# Recognition of a Novosphingobium WGR domain by a minibinder

A surface that mixes arginine with tryptophan poses a double problem. Its partner must accommodate flexible positive charges while fitting against rigid aromatic rings, and any polar group it buries needs a replacement for the water it loses. The WGR domain-containing protein from Novosphingobium presents such a surface, spread over strands, loops and a helix, to an 80-residue helical minibinder. All structures and binding effects described here come from computation rather than measurement.

Target sequence: MNIETTLNQLLAPEGGCLALEARDPARGLARRWQVEVGQDLFGWTTLTWNWGRIGTAGQGKQLSFAARSEARKAVRALLQRRMRAPRRIGVAYVPVAS

Starting binder sequence: MSEAAKKEMKELLGSLFGEEDIEGLIEQVGDGNLSEKEKKQLKKVLKKQFSKEEVRLIYDKLEGSQFKNFRKILKEVLEQ

Folding the sequences together gives this model.
């Protein structure tokens, strides 16, 4: 995953979404992670991300930013954190079609 | 939970689970001295957020670790 390219795609004016899954049927592992960047009615940039077991509601957080530069910093940090996870996980998180 | 303990749990479970999932567990486990109410809540979270197979993976990964009280709770979830 190229962080800067993914960051630009997520922060596109029309909004963006990145969804990842990690599956290992032999071990019963079925995890998901996703992030969505959008804009509310007042022009604030919204960052929503969710994670958990595939097929459940999971857990999530939402943040809103008046300044797009602050939203960009937050999304970059989130992607950087996700990049570190592949070094620890024996099963890769892979993109899924939206 | 101490920073050293958090790091150990992340290292042990990081081969299977994302950091957000592990941090959620860390928050629920706390220092491991859980009241009966807190134990019930942790079991509820485990059953809601993980399959039984995933709970077993966590149980196995923590074998021999400092997280003995948590492993006992995981075993109780597995035995139902």
């Amino acid at each position: 995953m190229n962080i800067e390219t993914t960051l630009n795609q997520l922060l596109a004016p029309e909004g963006g979404c990145l969804a990842l899954e990690a599956r290992d049927p032999a071990r019963g592992l079925a995890r998901r992670w996703q992030v969505e960047v959008g804009q509310d009615l007042f022009g604030w940039t919204t960052l929503t991300w969710n994670w958990g077991r595939i097929g459940t509601a999971g857990q999530g957080k939402q943040l809103s930013f008046a300044a797009r530069s602050e939203a960009r910093k937050a999304v970059r940090a989130l992607l950087q954190r996700r990049m570190r996870a592949p070094r620890r996980i024996g099963v890769a998180y892979v993109p899924v079609a939206s | 939970m101490s920073e050293a303990a958090k790091k150990e749990m992340k290292e042990l479970l990081g081969s299977l689970f994302g950091e957000e999932d592990i941090e959620g567990l860390i928050e629920q486990v706390g220092d491991g001295n859980l009241s009966e109410k807190e134990k019930k809540q942790l079991k509820k979270v485990l059953k809601k957020q993980f399959s039984k197979e995933e709970v077993r993976l966590i149980y196995d990964k923590l074998e021999g670790s400092q997280f003995k009280n948590f492993r006992k709770i995981l075993k109780e979830v597995l035995e139902q």

Each step mutates the binder and is judged against the parent sequence, meaning the best design up to that point.

1. G14M, E23A and F50Y are made together. Binder Gly14 grazes target Ala85, Glu23 forms a salt bridge with target Arg81, and Phe50 rests against target Arg31. The combination is computed to be strongly unfavorable, and no reliable complex emerges. Added bulk or the lost charge pair could be responsible, but the mutations are not separated.

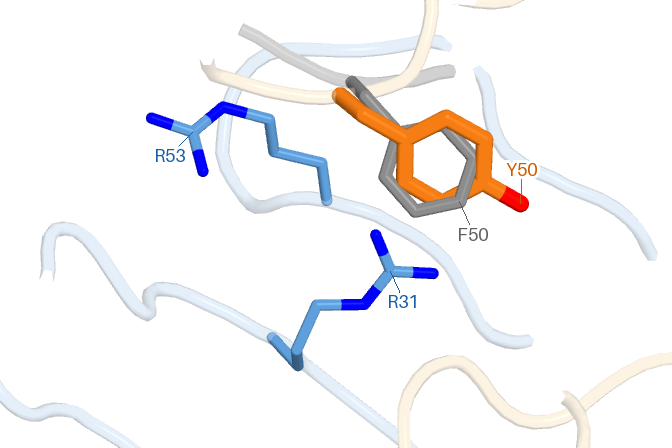
F50Y beside target Arg31 and Arg53, with the old side chain gray, the new one orange and target residues blue. These views use one predicted model apiece and draw its polar contacts as dashes; some don't hold up in repeat predictions, and the text doesn't count them.

2. E53Q neutralizes a glutamate in the binder's fourth helix that only brushes target Arg27 and Gly28. It is predicted to improve binding and enters the parent sequence. Gln53 settles against target Gly28, perhaps because an amide is easier than a carboxylate to shield from water.

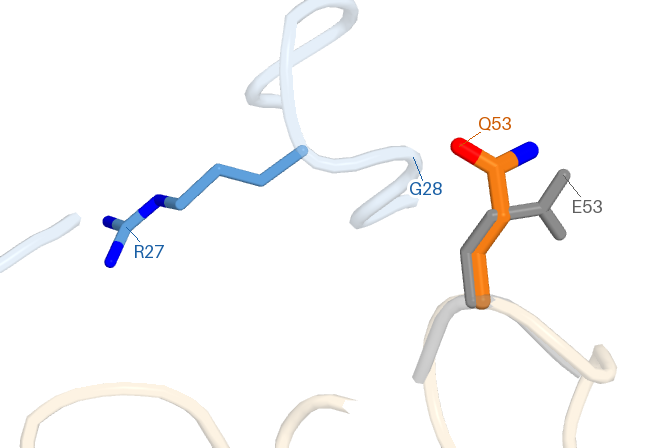
E53Q with target Arg27 and Gly28.

3. E20D shortens binder Glu20, which hydrogen-bonds to target Trp33, leans on Trp51 and pairs with Arg82. The score is about level, so the parent stands. Asp20 keeps both tryptophan contacts, adds a hydrogen bond to target Trp49 and switches its salt bridge to Arg81. Binder Glu23 loses its own bridge to that arginine, so gain and loss may cancel.

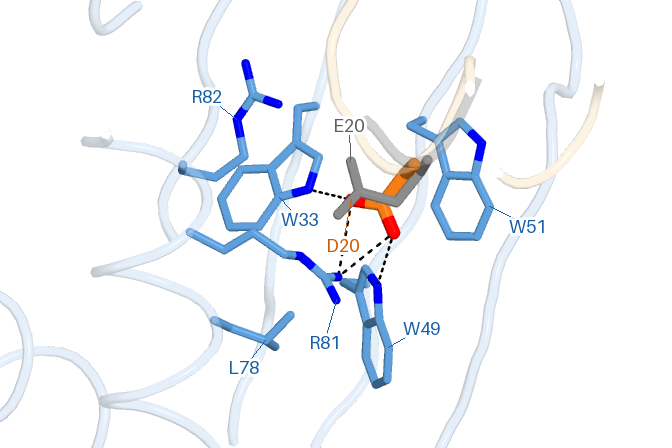
E20D among target Trp33, Trp49, Trp51, Arg81 and Arg82.

4. G14S, Q53E and K68E are combined. In this parent, the Gly14 backbone hydrogen-bonds to target Arg88, Gln53 lies against target Gly28, and Lys68 has no lasting target contact. The variant is far inferior by the score and cannot be placed with confidence. Reversing step 2 probably contributes, though its share is unknown.

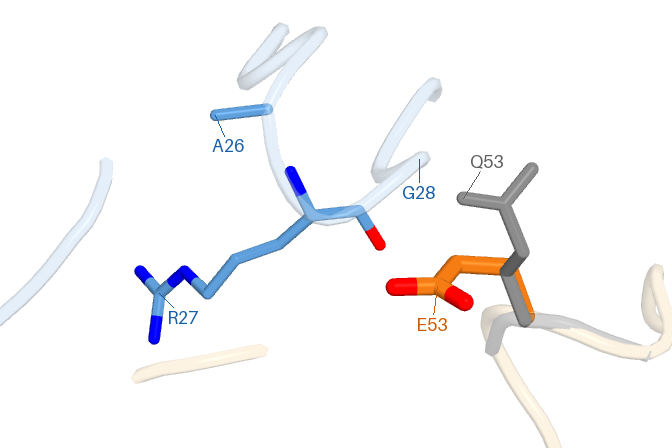
Q53E, overlaid on the parent's pose, near target Ala26, Arg27 and Gly28.

5. G18P accompanies E20D. Gly18, in a binder loop, hydrogen-bonds through its backbone to target Tyr93, while Glu20 engages target Trp33, Trp51 and Arg82. The pair is predicted to impair binding and is dropped. Pro18 trades the hydrogen bond for packing against target Arg82, Ile89 and Tyr93, and Asp20 pairs with target Arg81 and Arg82. Elsewhere, binder Glu27 gains a bridge to target Lys61, but binder Gln49, Ser51 and Glu54 each give up a contact, suggesting that the local fit has a distant cost.

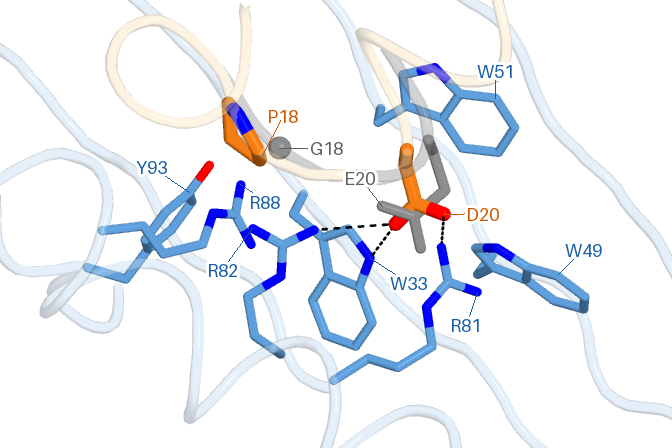
G18P and E20D with target Trp33, Trp51, Arg81, Arg82 and Tyr93.

6. G14A, L16W and F17Q alter the end of the binder's first helix and the adjoining loop. The Gly14 and Phe17 backbones hydrogen-bond to target Arg88. The Phe17 ring sits against target Leu29 and Arg31, which binder Leu16 only skims. The set is computed to be highly unfavorable, leaving no dependable pose. Loss of the ring and crowding nearby are both plausible causes.

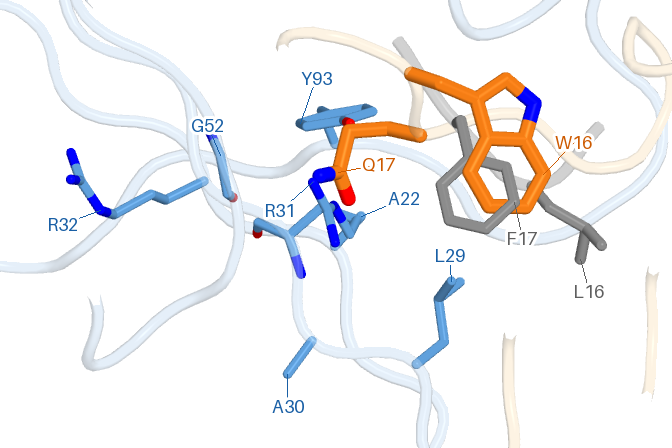
L16W and F17Q, overlaid on the parent's pose, near target Leu29, Arg31 and Tyr93.

7. E20K, Q49Y and Q53E come together. Binder Glu20 lies by target Trp33, Trp51 and Arg82, Gln49 hydrogen-bonds to target Gln59 and, through its backbone, Arg31, and Gln53 meets target Gly28. Predicted binding is severely impaired, and the placement is uncertain. A lysine facing arginines is a likely liability, although it is not tested alone.

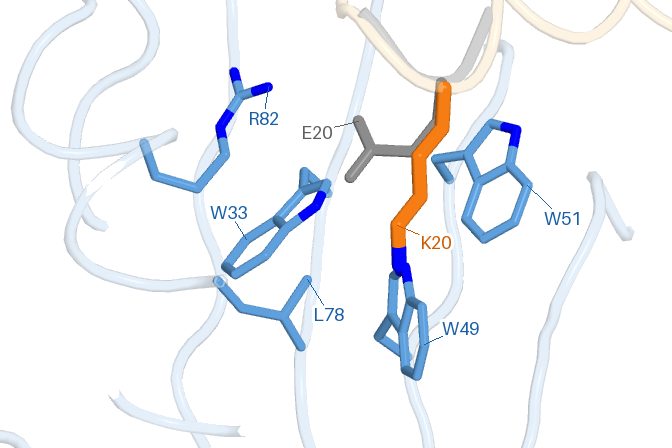
E20K, overlaid on the parent's pose, among target Trp33, Trp49, Trp51 and Arg82.

8. G18P alone replaces the glycine whose backbone bonds to target Tyr93. By the score, the result is greatly inferior. Pro18 packs against that tyrosine without the hydrogen bond, and binder Leu57 gains contact with target Leu29. Proline lacks a backbone NH and restricts the loop, costs that this limited packing apparently fails to repay.

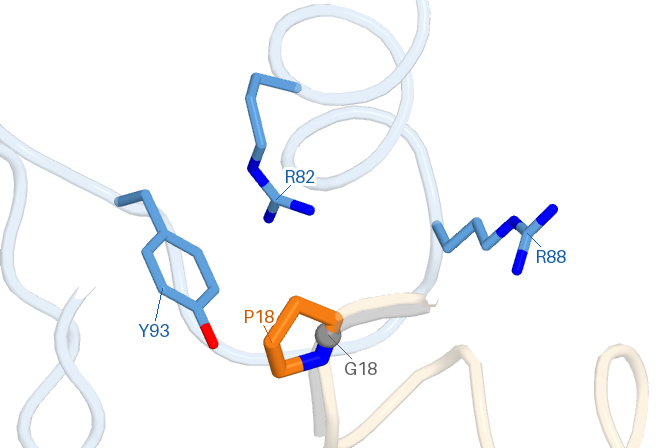
G18P beside target Arg82, Arg88 and Tyr93.

9. S15D, V45F and F50Y are introduced. Binder Ser15 lightly touches target Ile89, Gly90 and Val91, Val45 has no persistent target partner, and Phe50 rests on target Arg31. The set is computed to be favorable, and all three mutations join the parent sequence. Asp15 makes a backbone-to-backbone hydrogen bond with target Val91, Phe45 takes over from binder Gln49 in packing against target Gln59, and Tyr50 stays on target Arg31. The wider contact may explain the gain, but no single mutation can be credited.

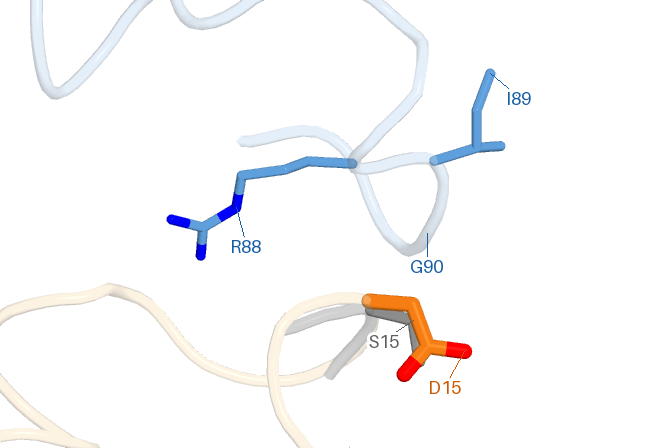
S15D near target Arg88, Ile89 and Gly90.

10. L16D puts a carboxylate in place of binder Leu16, which now packs against target Leu29. The mutation is predicted to impair binding sharply, and no trustworthy pose results. Aspartate probably removes a hydrophobic contact while forcing a charge into nonpolar surroundings.

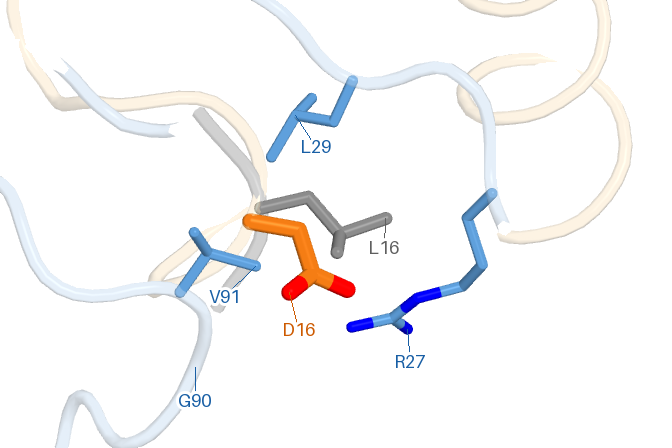
L16D, overlaid on the parent's pose, near target Arg27, Leu29 and Val91.

11. E20D is applied to the current parent, where Glu20 hydrogen-bonds to target Trp33, lies against Trp49 and Trp51, and pairs with Arg82. The effect is computed to be roughly neutral, and the mutation is not kept. Asp20 retains its contacts with target Trp33 and Trp51 and adds a backbone hydrogen bond to the latter, which may offset the lost salt bridge and Trp49 packing.

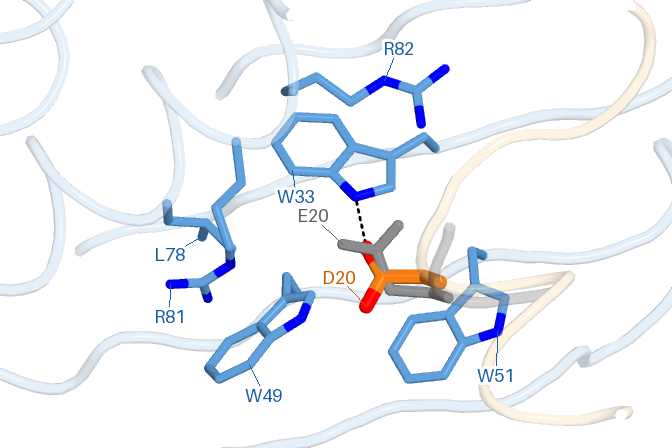
E20D with target Trp33, Trp49, Trp51 and Arg82.

12. G18P is made in the same parent, whose Gly18 backbone still bonds to target Tyr93. The variant is far inferior by the score. Pro18 contacts only the tyrosine. Binder Gln53 gains a hydrogen bond to the target Gly28 backbone, but Asp15 loses its bond to target Val91. As in step 8, the loop seems to sacrifice hydrogen bonding for little packing.

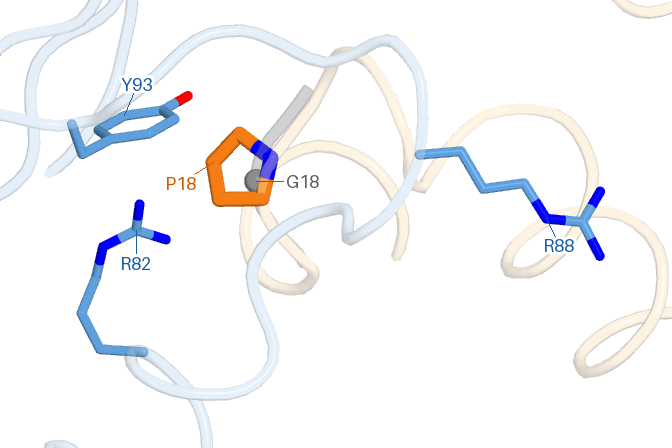
G18P near target Arg82, Arg88 and Tyr93.

13. I22E changes an isoleucine in the binder's second helix that makes no sustained target contact. It is computed to be very unfavorable, with no well-defined complex. Interface contacts do not explain this. The isoleucine may instead support the binder's own fold.

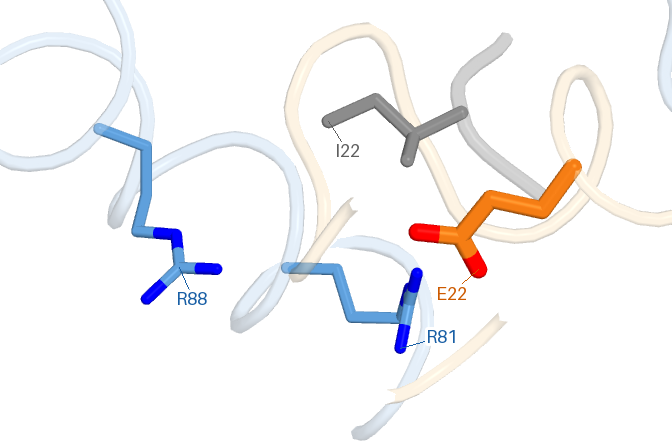
I22E with target Arg81 and Arg88.

14. E20F, E23R and L57V are combined. Binder Glu20 occupies the target's tryptophan cluster, Glu23 pairs with target Arg81, and Leu57 leans on target Arg27 and Leu29. A large loss of binding is predicted, and the pose is unresolved. Removing both acids and adding a cation probably clashes with this basic surface, though the smaller valine could also matter.

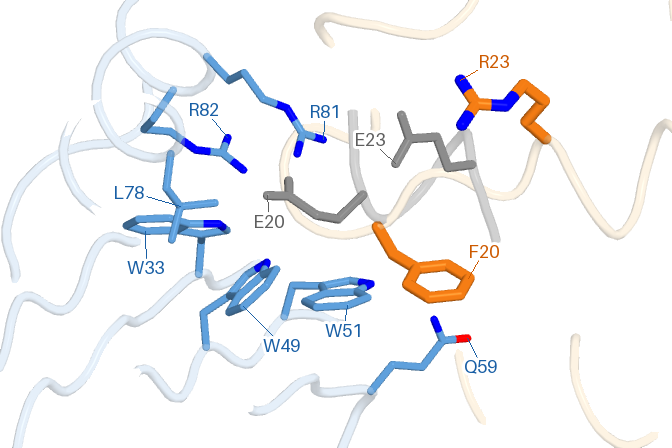
E20F and E23R, overlaid on the parent's pose, near target Trp33, Trp51, Arg81 and Arg82.

15. F17Q alone replaces the binder loop's ring, which lies against target Leu29 and Arg31. The change is computed to be strongly unfavorable and yields no reliable placement. Glutamine presumably cannot supply the broad, nonpolar face that suits leucine and arginine side chains. This mutation could by itself account for step 6.

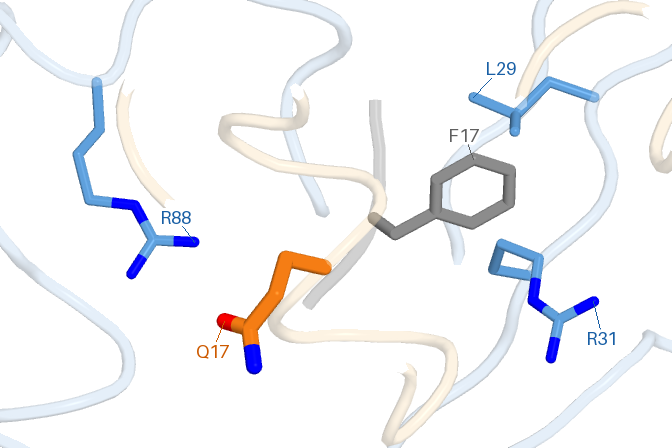
F17Q, overlaid on the parent's pose, beside target Leu29, Arg31 and Arg88.

16. E20R reverses the charge of the binder glutamate held between target Arg82 and the tryptophans. Predicted binding deteriorates greatly, and no convincing complex forms. Although arginine can stack on aromatic rings, here it probably meets repulsion, and it cannot accept a hydrogen bond from an indole NH.

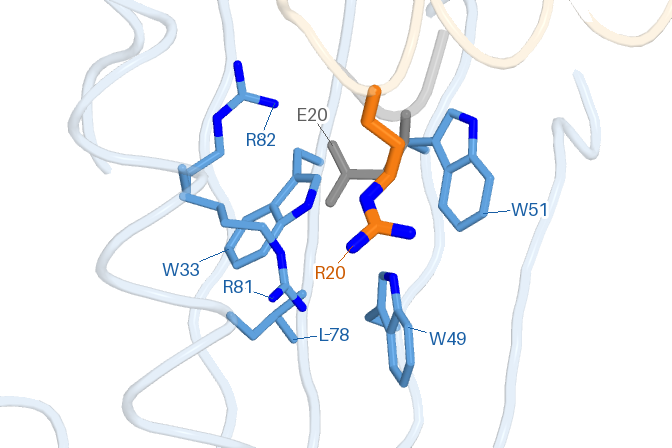
E20R among target Trp33, Trp49, Trp51, Arg81 and Arg82.

17. D21Y replaces the aspartate in the binder's second helix that forms a salt bridge with target Arg31. The variant is much inferior by the score, and its position on the target is uncertain. The lost charge pair and the ring's bulk are both likely reasons.

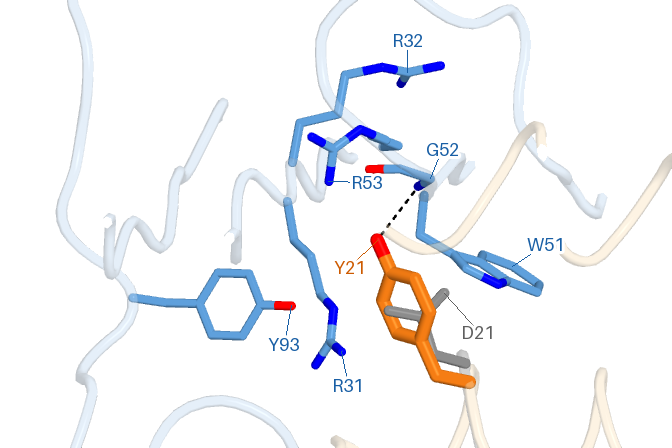
D21Y near target Arg31, Trp51, Arg53 and Tyr93.

18. G18P and E20D are paired in the parent from step 9, where Gly18 bonds to target Tyr93 and Glu20 engages the target's tryptophans and Arg82. The variant is far superior by the score and becomes the parent sequence. Pro18 nestles against target Arg82, Ala85, Ile89 and Tyr93. Asp20 hydrogen-bonds to target Trp33 and Trp49, makes a backbone hydrogen bond with Trp51 and pairs with Arg81. Binder Glu23, Gly24 and Lys48 gain contacts with target Lys61, Gln59 and Thr56, respectively, while binder Asp15 loses its bond to target Val91, Phe17 its contact with target Leu29, and Glu19 its bridge to target Arg81. Neither mutation helps alone, so the shorter acid may let the proline seat more fully. Since the same pair is unfavorable in step 5, the benefit evidently also depends on one or more mutations from step 9.

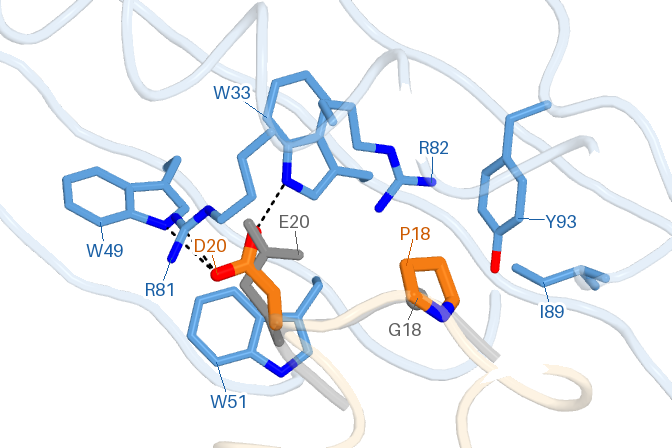
G18P and E20D among target Trp33, Trp49, Trp51, Arg81, Arg82, Ile89 and Tyr93.

The best design overall is that of step 18, which carries S15D, G18P, E20D, V45F, F50Y and E53Q. It is far superior to the start by the score, and its interface is predicted with confidence.

Final binder sequence: MSEAAKKEMKELLGDLFPEDDIEGLIEQVGDGNLSEKEKKQLKKFLKKQYSKQEVRLIYDKLEGSQFKNFRKILKEVLEQ

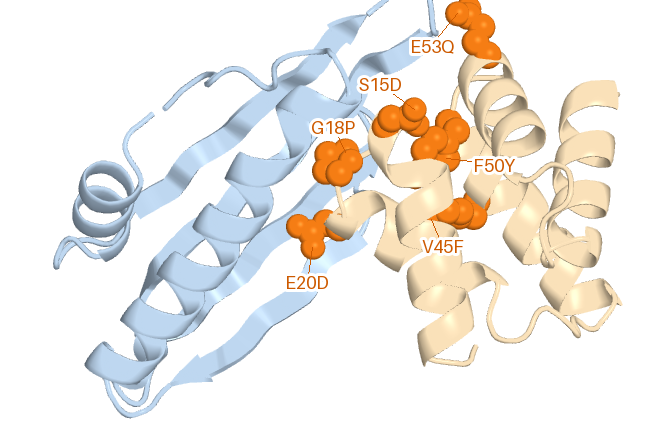
The final complex, with the target pale blue, the binder pale orange and side chains that differ from the start as orange spheres.

The predictions favor an interface centered on binder positions 17 to 21. Position 20 calls for a carboxylate among target Trp33, Trp49 and Trp51, near Arg81 and Arg82. Target Arg31 is best met by phenylalanine at binder position 17, aspartate at 21 and an aromatic ring at 50. Proline at 18 fits between the target helix and Tyr93, but is favored only with Asp20 in a binder that also has Asp15, Phe45 and Tyr50. At binder position 53, glutamine is preferred to glutamate beside target Gly28.

The predictions argue against a positive charge at binder position 20, acids in place of the hydrophobic residues at 16 and 22, glutamine at 17, tyrosine at 21, and proline at 18 without its companion mutations.